User: The target is a gamma-glutamylcyclotransferase AIG2-like domain-containing protein from Gammaproteobacteria.

Target sequence: MNRLFAYGTLCPDRENAHILGNIGGEWQKASVNGVVHTLDWGPDQGLPALVLDENAPKVSGLVFSTDKLAEHWPMLDEFEGFQYQRVKVMVEFETGEMIESWTYQMNPHAKPMQLESERT

Starting minibinder: QLPRPREVELTFRGEPITVTVDDEPSEDVPEEYRPYALTFTLDGKRYAAFKSKLNNSYAIYALQ

The predicted pose of the binder on its target:
Amino acid sequence: MNRLFAYGTLCPDRENAHILGNIGGEWQKASVNGVVHTLDWGPDQGLPALVLDENAPKVSGLVFSTDKLAEHWPMLDEFEGFQYQRVKVMVEFETGEMIESWTYQMNPHAKPMQLESERT
Amino acid sequence: QLPRPREVELTFRGEPITVTVDDEPSEDVPEEYRPYALTFTLDGKRYAAFKSKLNNSYAIYALQ
């Protein structure tokens, strides 16, 4: 499956747009059912994290598509880190078409570290 | 996976430093976080650095 639903810093014109931009592909507007939270702990504190919920309203985002994604999943998984989990989700395009995509949701198994961060 | 750097530049207590990271993932990091941690020793104390997606920086935690 050569699709990734993005809703945060990977999107075009966002802080990490270069990650997918270096791969190259097409972007389409889409939505999923869920709630976007702001992480309040860990290395990615302050960043958006989706919690998928079929009963929740639509969250707007963008689907990135390219045949090249298959070779980049290990890099993307490492970039997203332990606070995110790659899962399958049904996305809805503006046309109403529904298609399966990968997305990085909040990792439900990640626990707050019991360590105190050092000041930067 | 991505190669582990031998040395990294960090901001530690407001100062830029360069540290030598351990060659192997460290057992003093919980197993589930171990693949994501760069561990090092500084002044006899153990630390873990995790890449933050914000500003391409590291979050640093003292280890027990």

Expert: Every structure and effect discussed here is a model's prediction, untested by experiment.

User: What does R13->M/K53->M do to the binder?

Expert: Both sit in loops. R13 forms a salt bridge with target E118, while K53 forms one with target E80 and lies against D44, L47, F79 and Y84. The mutant is predicted to destabilize the complex greatly, and no reliable binding mode emerges. Removing two positive charges at once may suit this acidic surface poorly, though neither is shown to be essential.

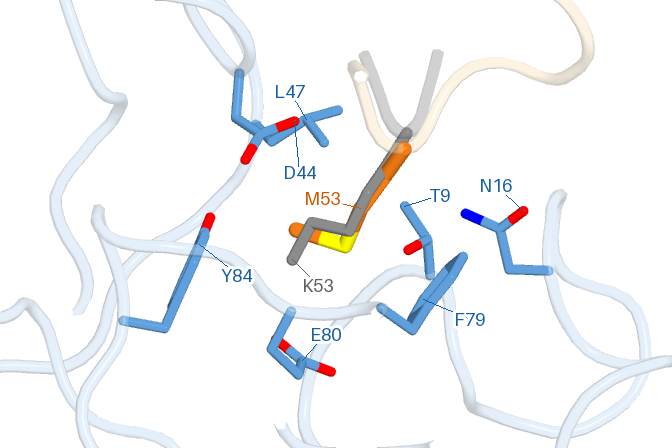
K53->M near target D44, F79 and E80, with the old side chain gray, the new one orange and target residues blue. Each close-up shows one of several predicted models, with close polar atoms joined by dashes; the text follows the consensus of the predictions, so the two can differ.

User: What about Y61->S?

Expert: Y61, on strand 5, rests against target M113, L115, E116 and S117. Serine is predicted to destabilize the complex, leaving the binder's placement uncertain. It is probably too small to cover the surface that the ring does.

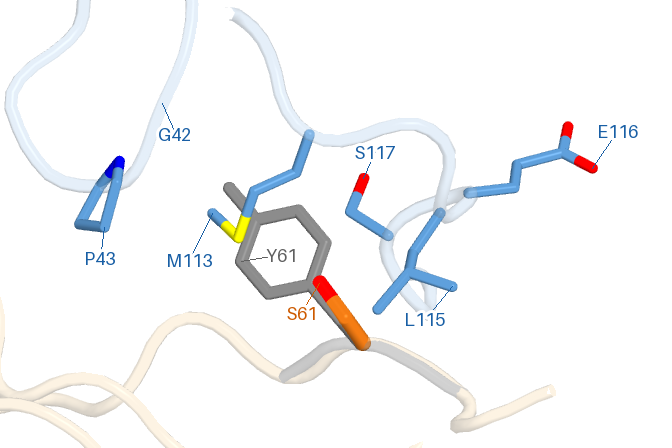
Y61->S laid onto the earlier pose, beside target M113, L115, E116 and S117.

User: And F50->V/Y61->I?

Expert: This replaces the same tyrosine along with F50, which reaches from strand 4 to target P43, F82 and M113. The prediction is a less stable complex with no dependable pose. Hydrophobicity alone seems insufficient to replace two broad rings, although their separate contributions are unresolved.

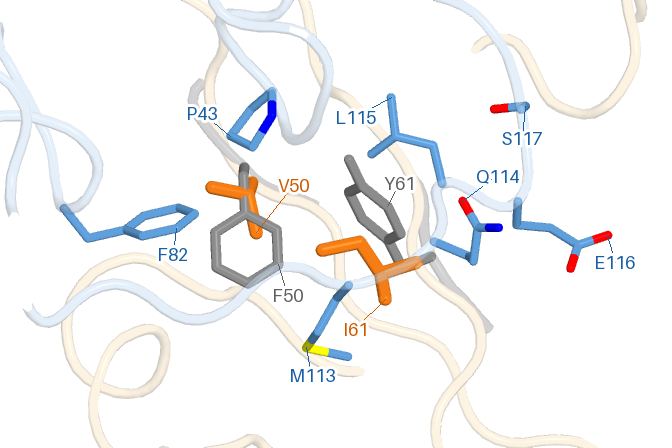
F50->V/Y61->I near target P43, F82, M113 and L115.

User: How does L54->Y/L63->I fare?

Expert: These loop leucines touch target L47 and L115, respectively. Together, the substitutions are predicted to destabilize the complex. Y54 keeps target L47, adds D44 and hydrogen bonds to the Q45 backbone, but I63 has no lasting partner. The lost packing may outweigh the gains, or tyrosine may fit the loop poorly.

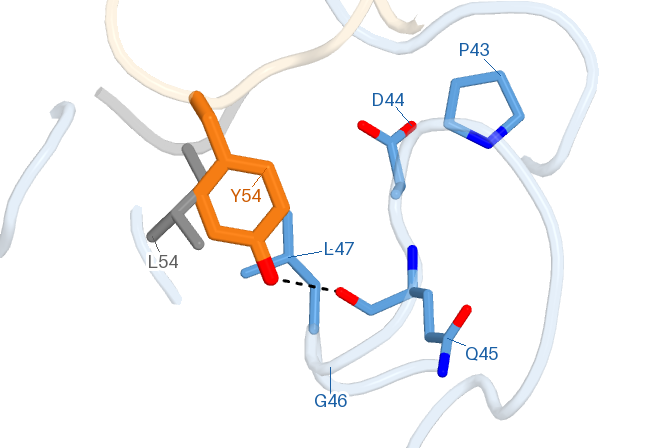
L54->Y beside target D44, Q45 and L47.

User: What happens with R13->Y/G14->S?

Expert: Besides its salt bridge, R13 shares a backbone hydrogen bond with target R119; its loop neighbour G14 grazes target R119 and T120. Predicted stability is essentially unchanged. Y13 retains the backbone bond and lies against both those residues, while S14 makes no steady contact. The new packing may offset lost contacts with target E118.

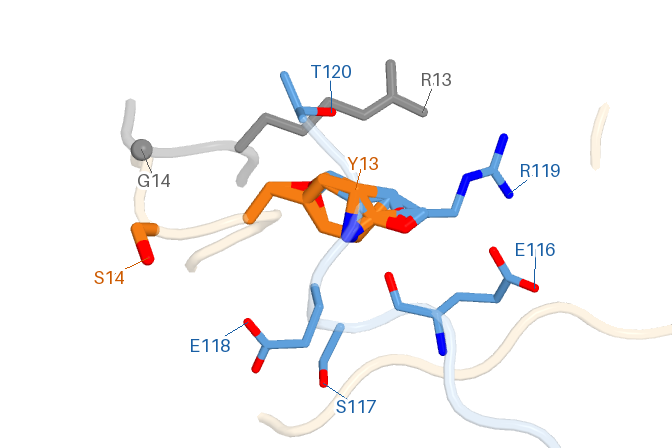
R13->Y/G14->S near target E118, R119 and T120.

User: And L2->H/Y47->K?

Expert: L2, in the N-terminal loop, brushes target E78, and Y47 on strand 4 leans on target E118. This mutant is predicted to leave stability about the same. H2 has no regular partner, K47 forms a salt bridge with target E116, and binder I60 loses its backbone bond to target E118. Gains and losses plausibly cancel.

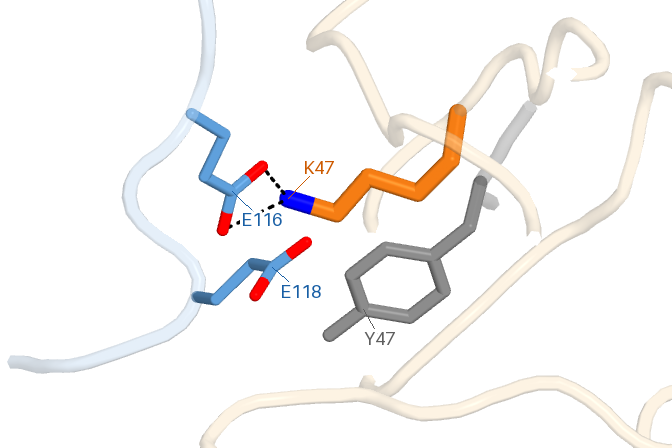
Y47->K beside target E116 and E118.

User: What does G14->N/Y33->W do?

Expert: G14 hardly reaches the target, whereas Y33 on helix 1 contacts target F82 and M113 and hydrogen bonds to the K111 backbone. The pair is predicted to destabilize the complex. N14 finds no steady partner. W33 touches more residues but lacks that hydrogen bond, and binder Y61 loses target M113. Those losses could be responsible, as could replacing a flexible glycine.

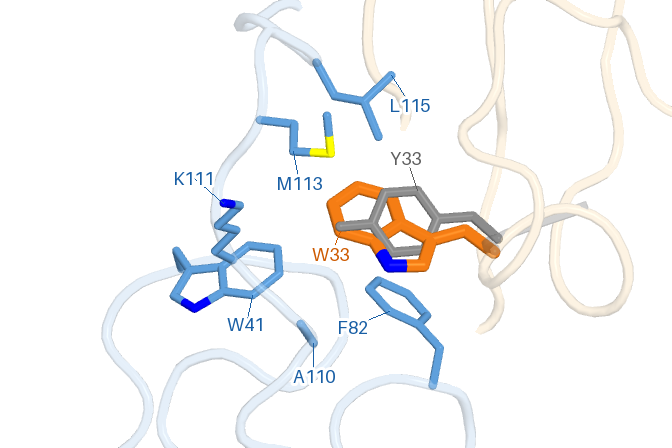
Y33->W among target F82, A110, K111 and M113.

User: How about I60->K?

Expert: I60, on strand 5, meets target E118 through packing and a backbone-to-backbone hydrogen bond. Little change in stability is predicted. Lysine keeps both interactions without adding a salt bridge, suggesting that this side chain matters little.

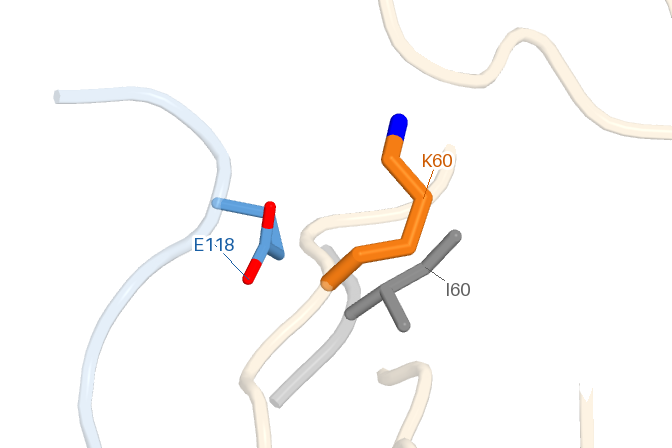
I60->K beside target E118.

User: And G14->Q?

Expert: The glycine only skims target R119 and T120. Glutamine is predicted to be roughly neutral, so the starting design remains the baseline. Q14 makes no persistent contact, probably because it lies at the margin of the interface.

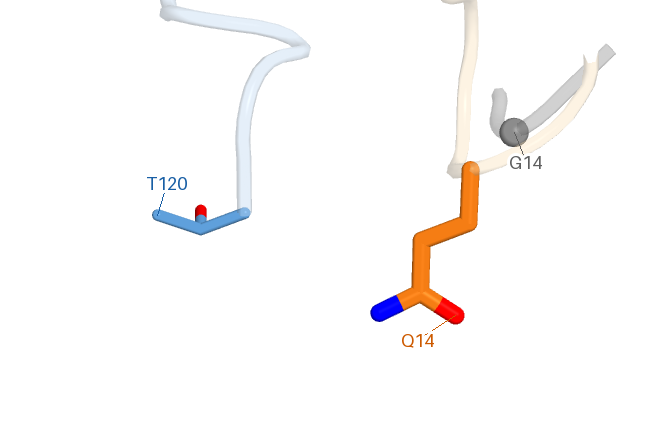
G14->Q near target T120.

User: What comes of Y36->W/I60->V?

Expert: Y36 on helix 1 lies against target G81 and F82, while I60 contacts target E118. This mutant is predicted to stabilize the complex and becomes the baseline. W36 keeps the tyrosine's partners, adds target E78 and hydrogen bonds to the D77 and E78 backbones. V60 has no steady contact. The indole's larger face and NH donor are the likelier source of the gain, though the substitutions come together.

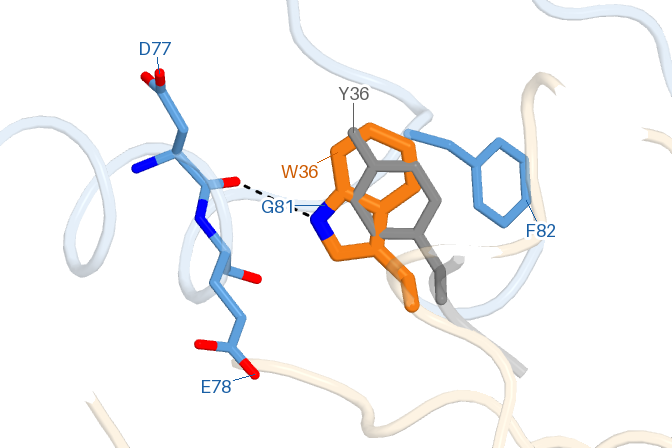
Y36->W beside target D77, E78, G81 and F82.

User: What about Y33->R?

Expert: In this baseline, Y33 touches target F82 and L115. Arginine is predicted to stabilize the complex and is carried forward. It rests against target F82 and M113 and hydrogen bonds to the K111 backbone. Its long, flexible chain probably supplies packing while bringing a donor within reach of the carbonyl.

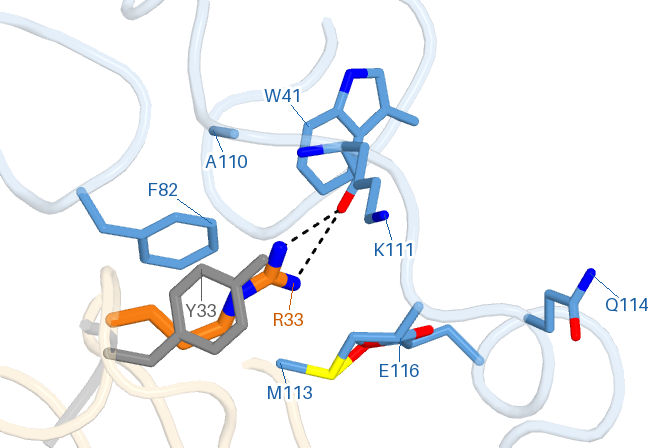
Y33->R near target F82, K111 and M113.

User: And L2->E/W36->Y?

Expert: L2 now contacts target E78, and W36 spans target D77, E78, G81 and F82. The substitutions are predicted to destabilize the complex. E2 loses its contact, perhaps through charge repulsion, and Y36 keeps only target G81 and F82. This fits a role for tryptophan's hydrogen bonding without isolating it.

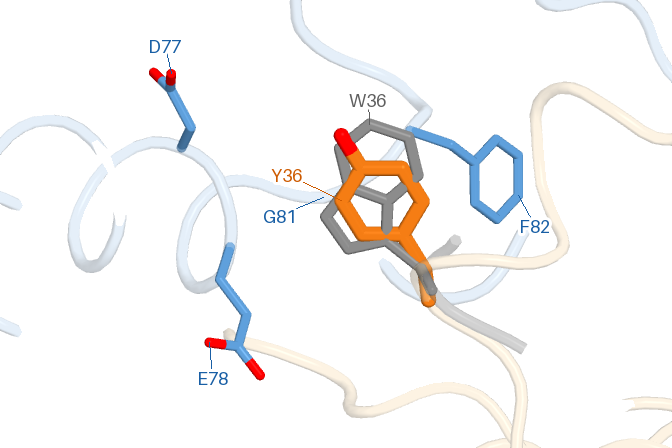
W36->Y near target D77, E78, G81 and F82.

User: How does K53->L fare?

Expert: K53 forms salt bridges with target D44 and E80, touches L47 and F79, and bonds through its backbone to N16 and D44. Leucine is predicted to stabilize the complex, so it joins the baseline. L53 settles against target E78 and F79, and the backbones of binder Q1 and L2 gain hydrogen bonds to target E78. Leucine may provide nonpolar packing without the cost of partly burying a charge.

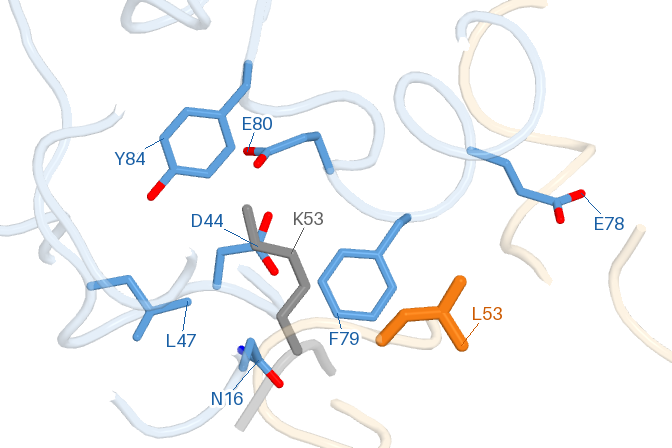
K53->L among target D44, E78, F79 and E80.

User: What does Y61->N do?

Expert: Y61 now lies against target G42 and L115 and hydrogen bonds to the G42 backbone. Asparagine is predicted to destabilize the complex severely, with no trustworthy pose to inspect. A short amide probably matches neither tyrosine's reach nor its flat packing surface.

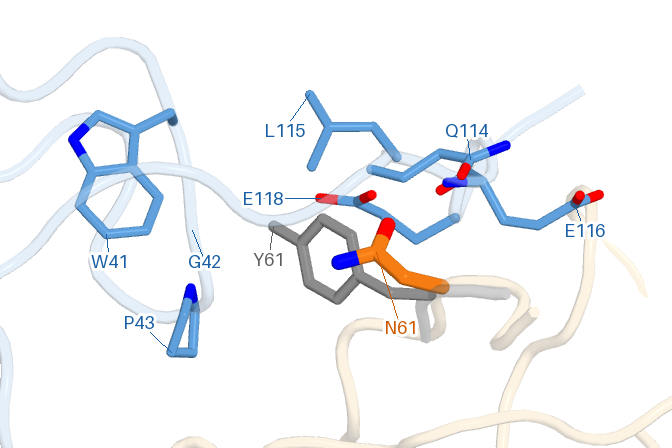
Y61->N laid onto the earlier pose, near target G42, P43 and L115.

User: And L54->G?

Expert: In the baseline, L54 nestles among target L47, F79, E80 and Y84, with its backbone bonded to target N16. A large destabilization is predicted. Glycine only grazes target L47, and the binder's N-terminal bonds to target E78 disappear. Removing the side chain likely uncovers a hydrophobic patch and loosens the loop.

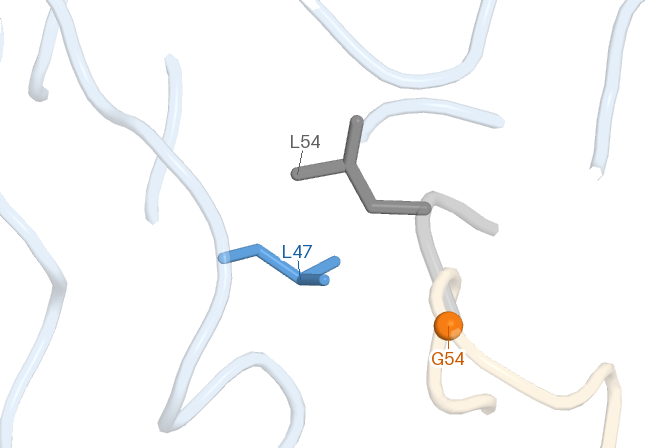
L54->G near target L47, with the old binder laid onto the new pose.

User: What happens with D28->E/S52->T?

Expert: Loop residue D28 scarcely meets target M113. S52, on strand 4, touches target P43 and hydrogen bonds to its backbone and to D44. The mutant is predicted to destabilize the complex sharply. E28 has no stable contact, and T52 still touches the proline but loses both bonds. Its extra methyl may misalign the hydroxyl, although E28 could also contribute.

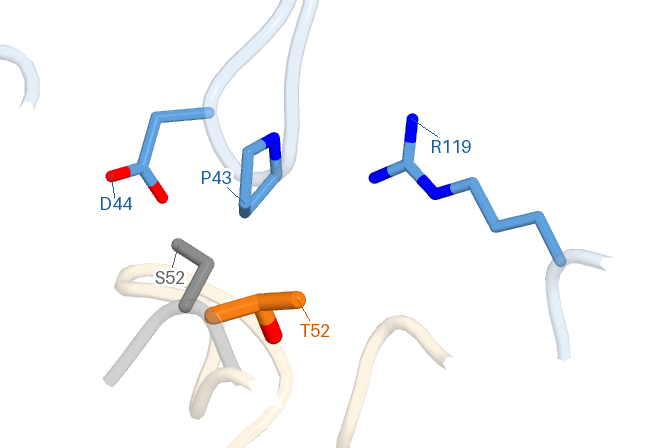
S52->T beside target P43 and D44.

User: How about N55->T?

Expert: This loop asparagine hydrogen bonds to the backbones of target P43 and Q45 and touches L47. The complex is predicted to be about as stable as before, and the baseline keeps N55. Threonine retains only the packing, so those bonds may offer little advantage over bonds to water.

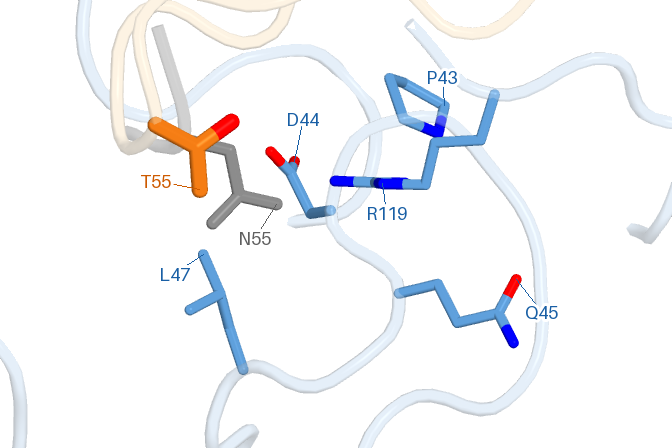
N55->T near target P43, Q45 and L47.

User: And Y61->H?

Expert: Y61 again starts against target G42 and L115. Histidine is predicted to destabilize the complex greatly. The binder shifts, H61 meets target M113 and E116 instead, and binder S52 loses its bond to target D44. A smaller, more polar ring apparently cannot hold the same arrangement.

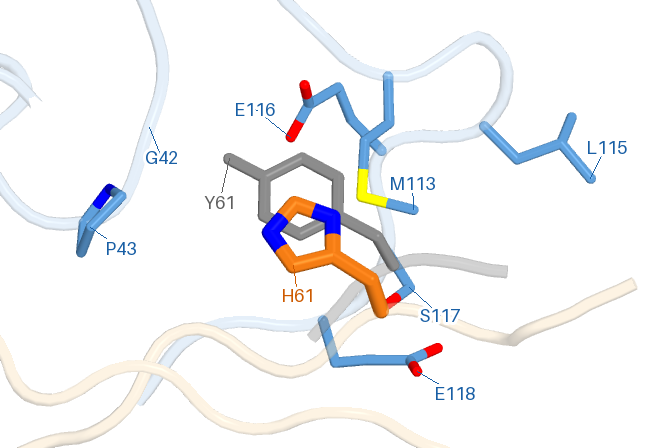
Y61->H among target G42, M113, L115 and E116.

User: What does R33->L do?

Expert: R33 now rests on target W41 and F82 and bonds to the K111 backbone. The prediction is a much less stable complex. L33 touches target F82 and M113, but its side chain cannot donate a hydrogen bond, and binder W36 and L54 lose bonds too. Nonpolar packing alone seems inadequate here.

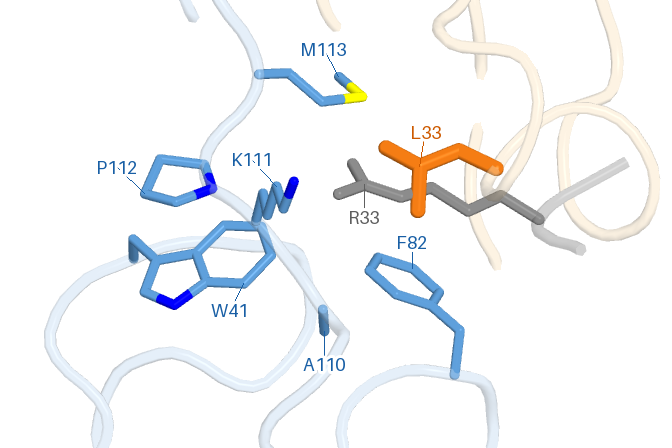
R33->L near target W41, F82, K111 and M113.

User: Which design is best overall?

Expert: The baseline carrying Y33->R/Y36->W/K53->L/I60->V, which is predicted to form a far more stable complex than the starting design, with a confidently modelled interface.

Its sequence: QLPRPREVELTFRGEPITVTVDDEPSEDVPEERRPWALTFTLDGKRYAAFKSLLNNSYAVYALQ

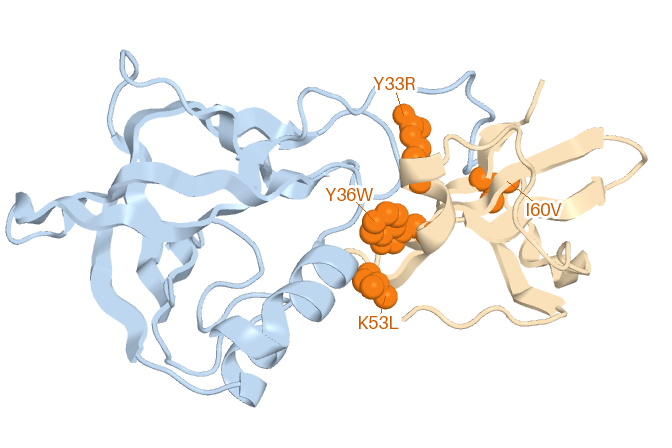
The final complex, with the target pale blue, the binder pale orange and side chains that differ from the start as orange spheres.

User: What does this target want from a binder?

Expert: The predictions favor side chains that combine packing with a hydrogen bond to the target's backbone: arginine at binder position 33 for target F82 and K111, tryptophan at 36 for target E78, G81 and F82, and tyrosine at 61 for target G42 and L115. They also favor leucines at 53 and 54 around target F79, despite the acidic residues nearby. Binder F50 and S52 look worth keeping beside target P43, though each is changed only in a double mutant.

Binder positions 55 and 60 appear more tolerant. The predictions argue against a smaller residue at 61, glycine at 54 or a purely aliphatic side chain at 33, and, less certainly, against branching at 52.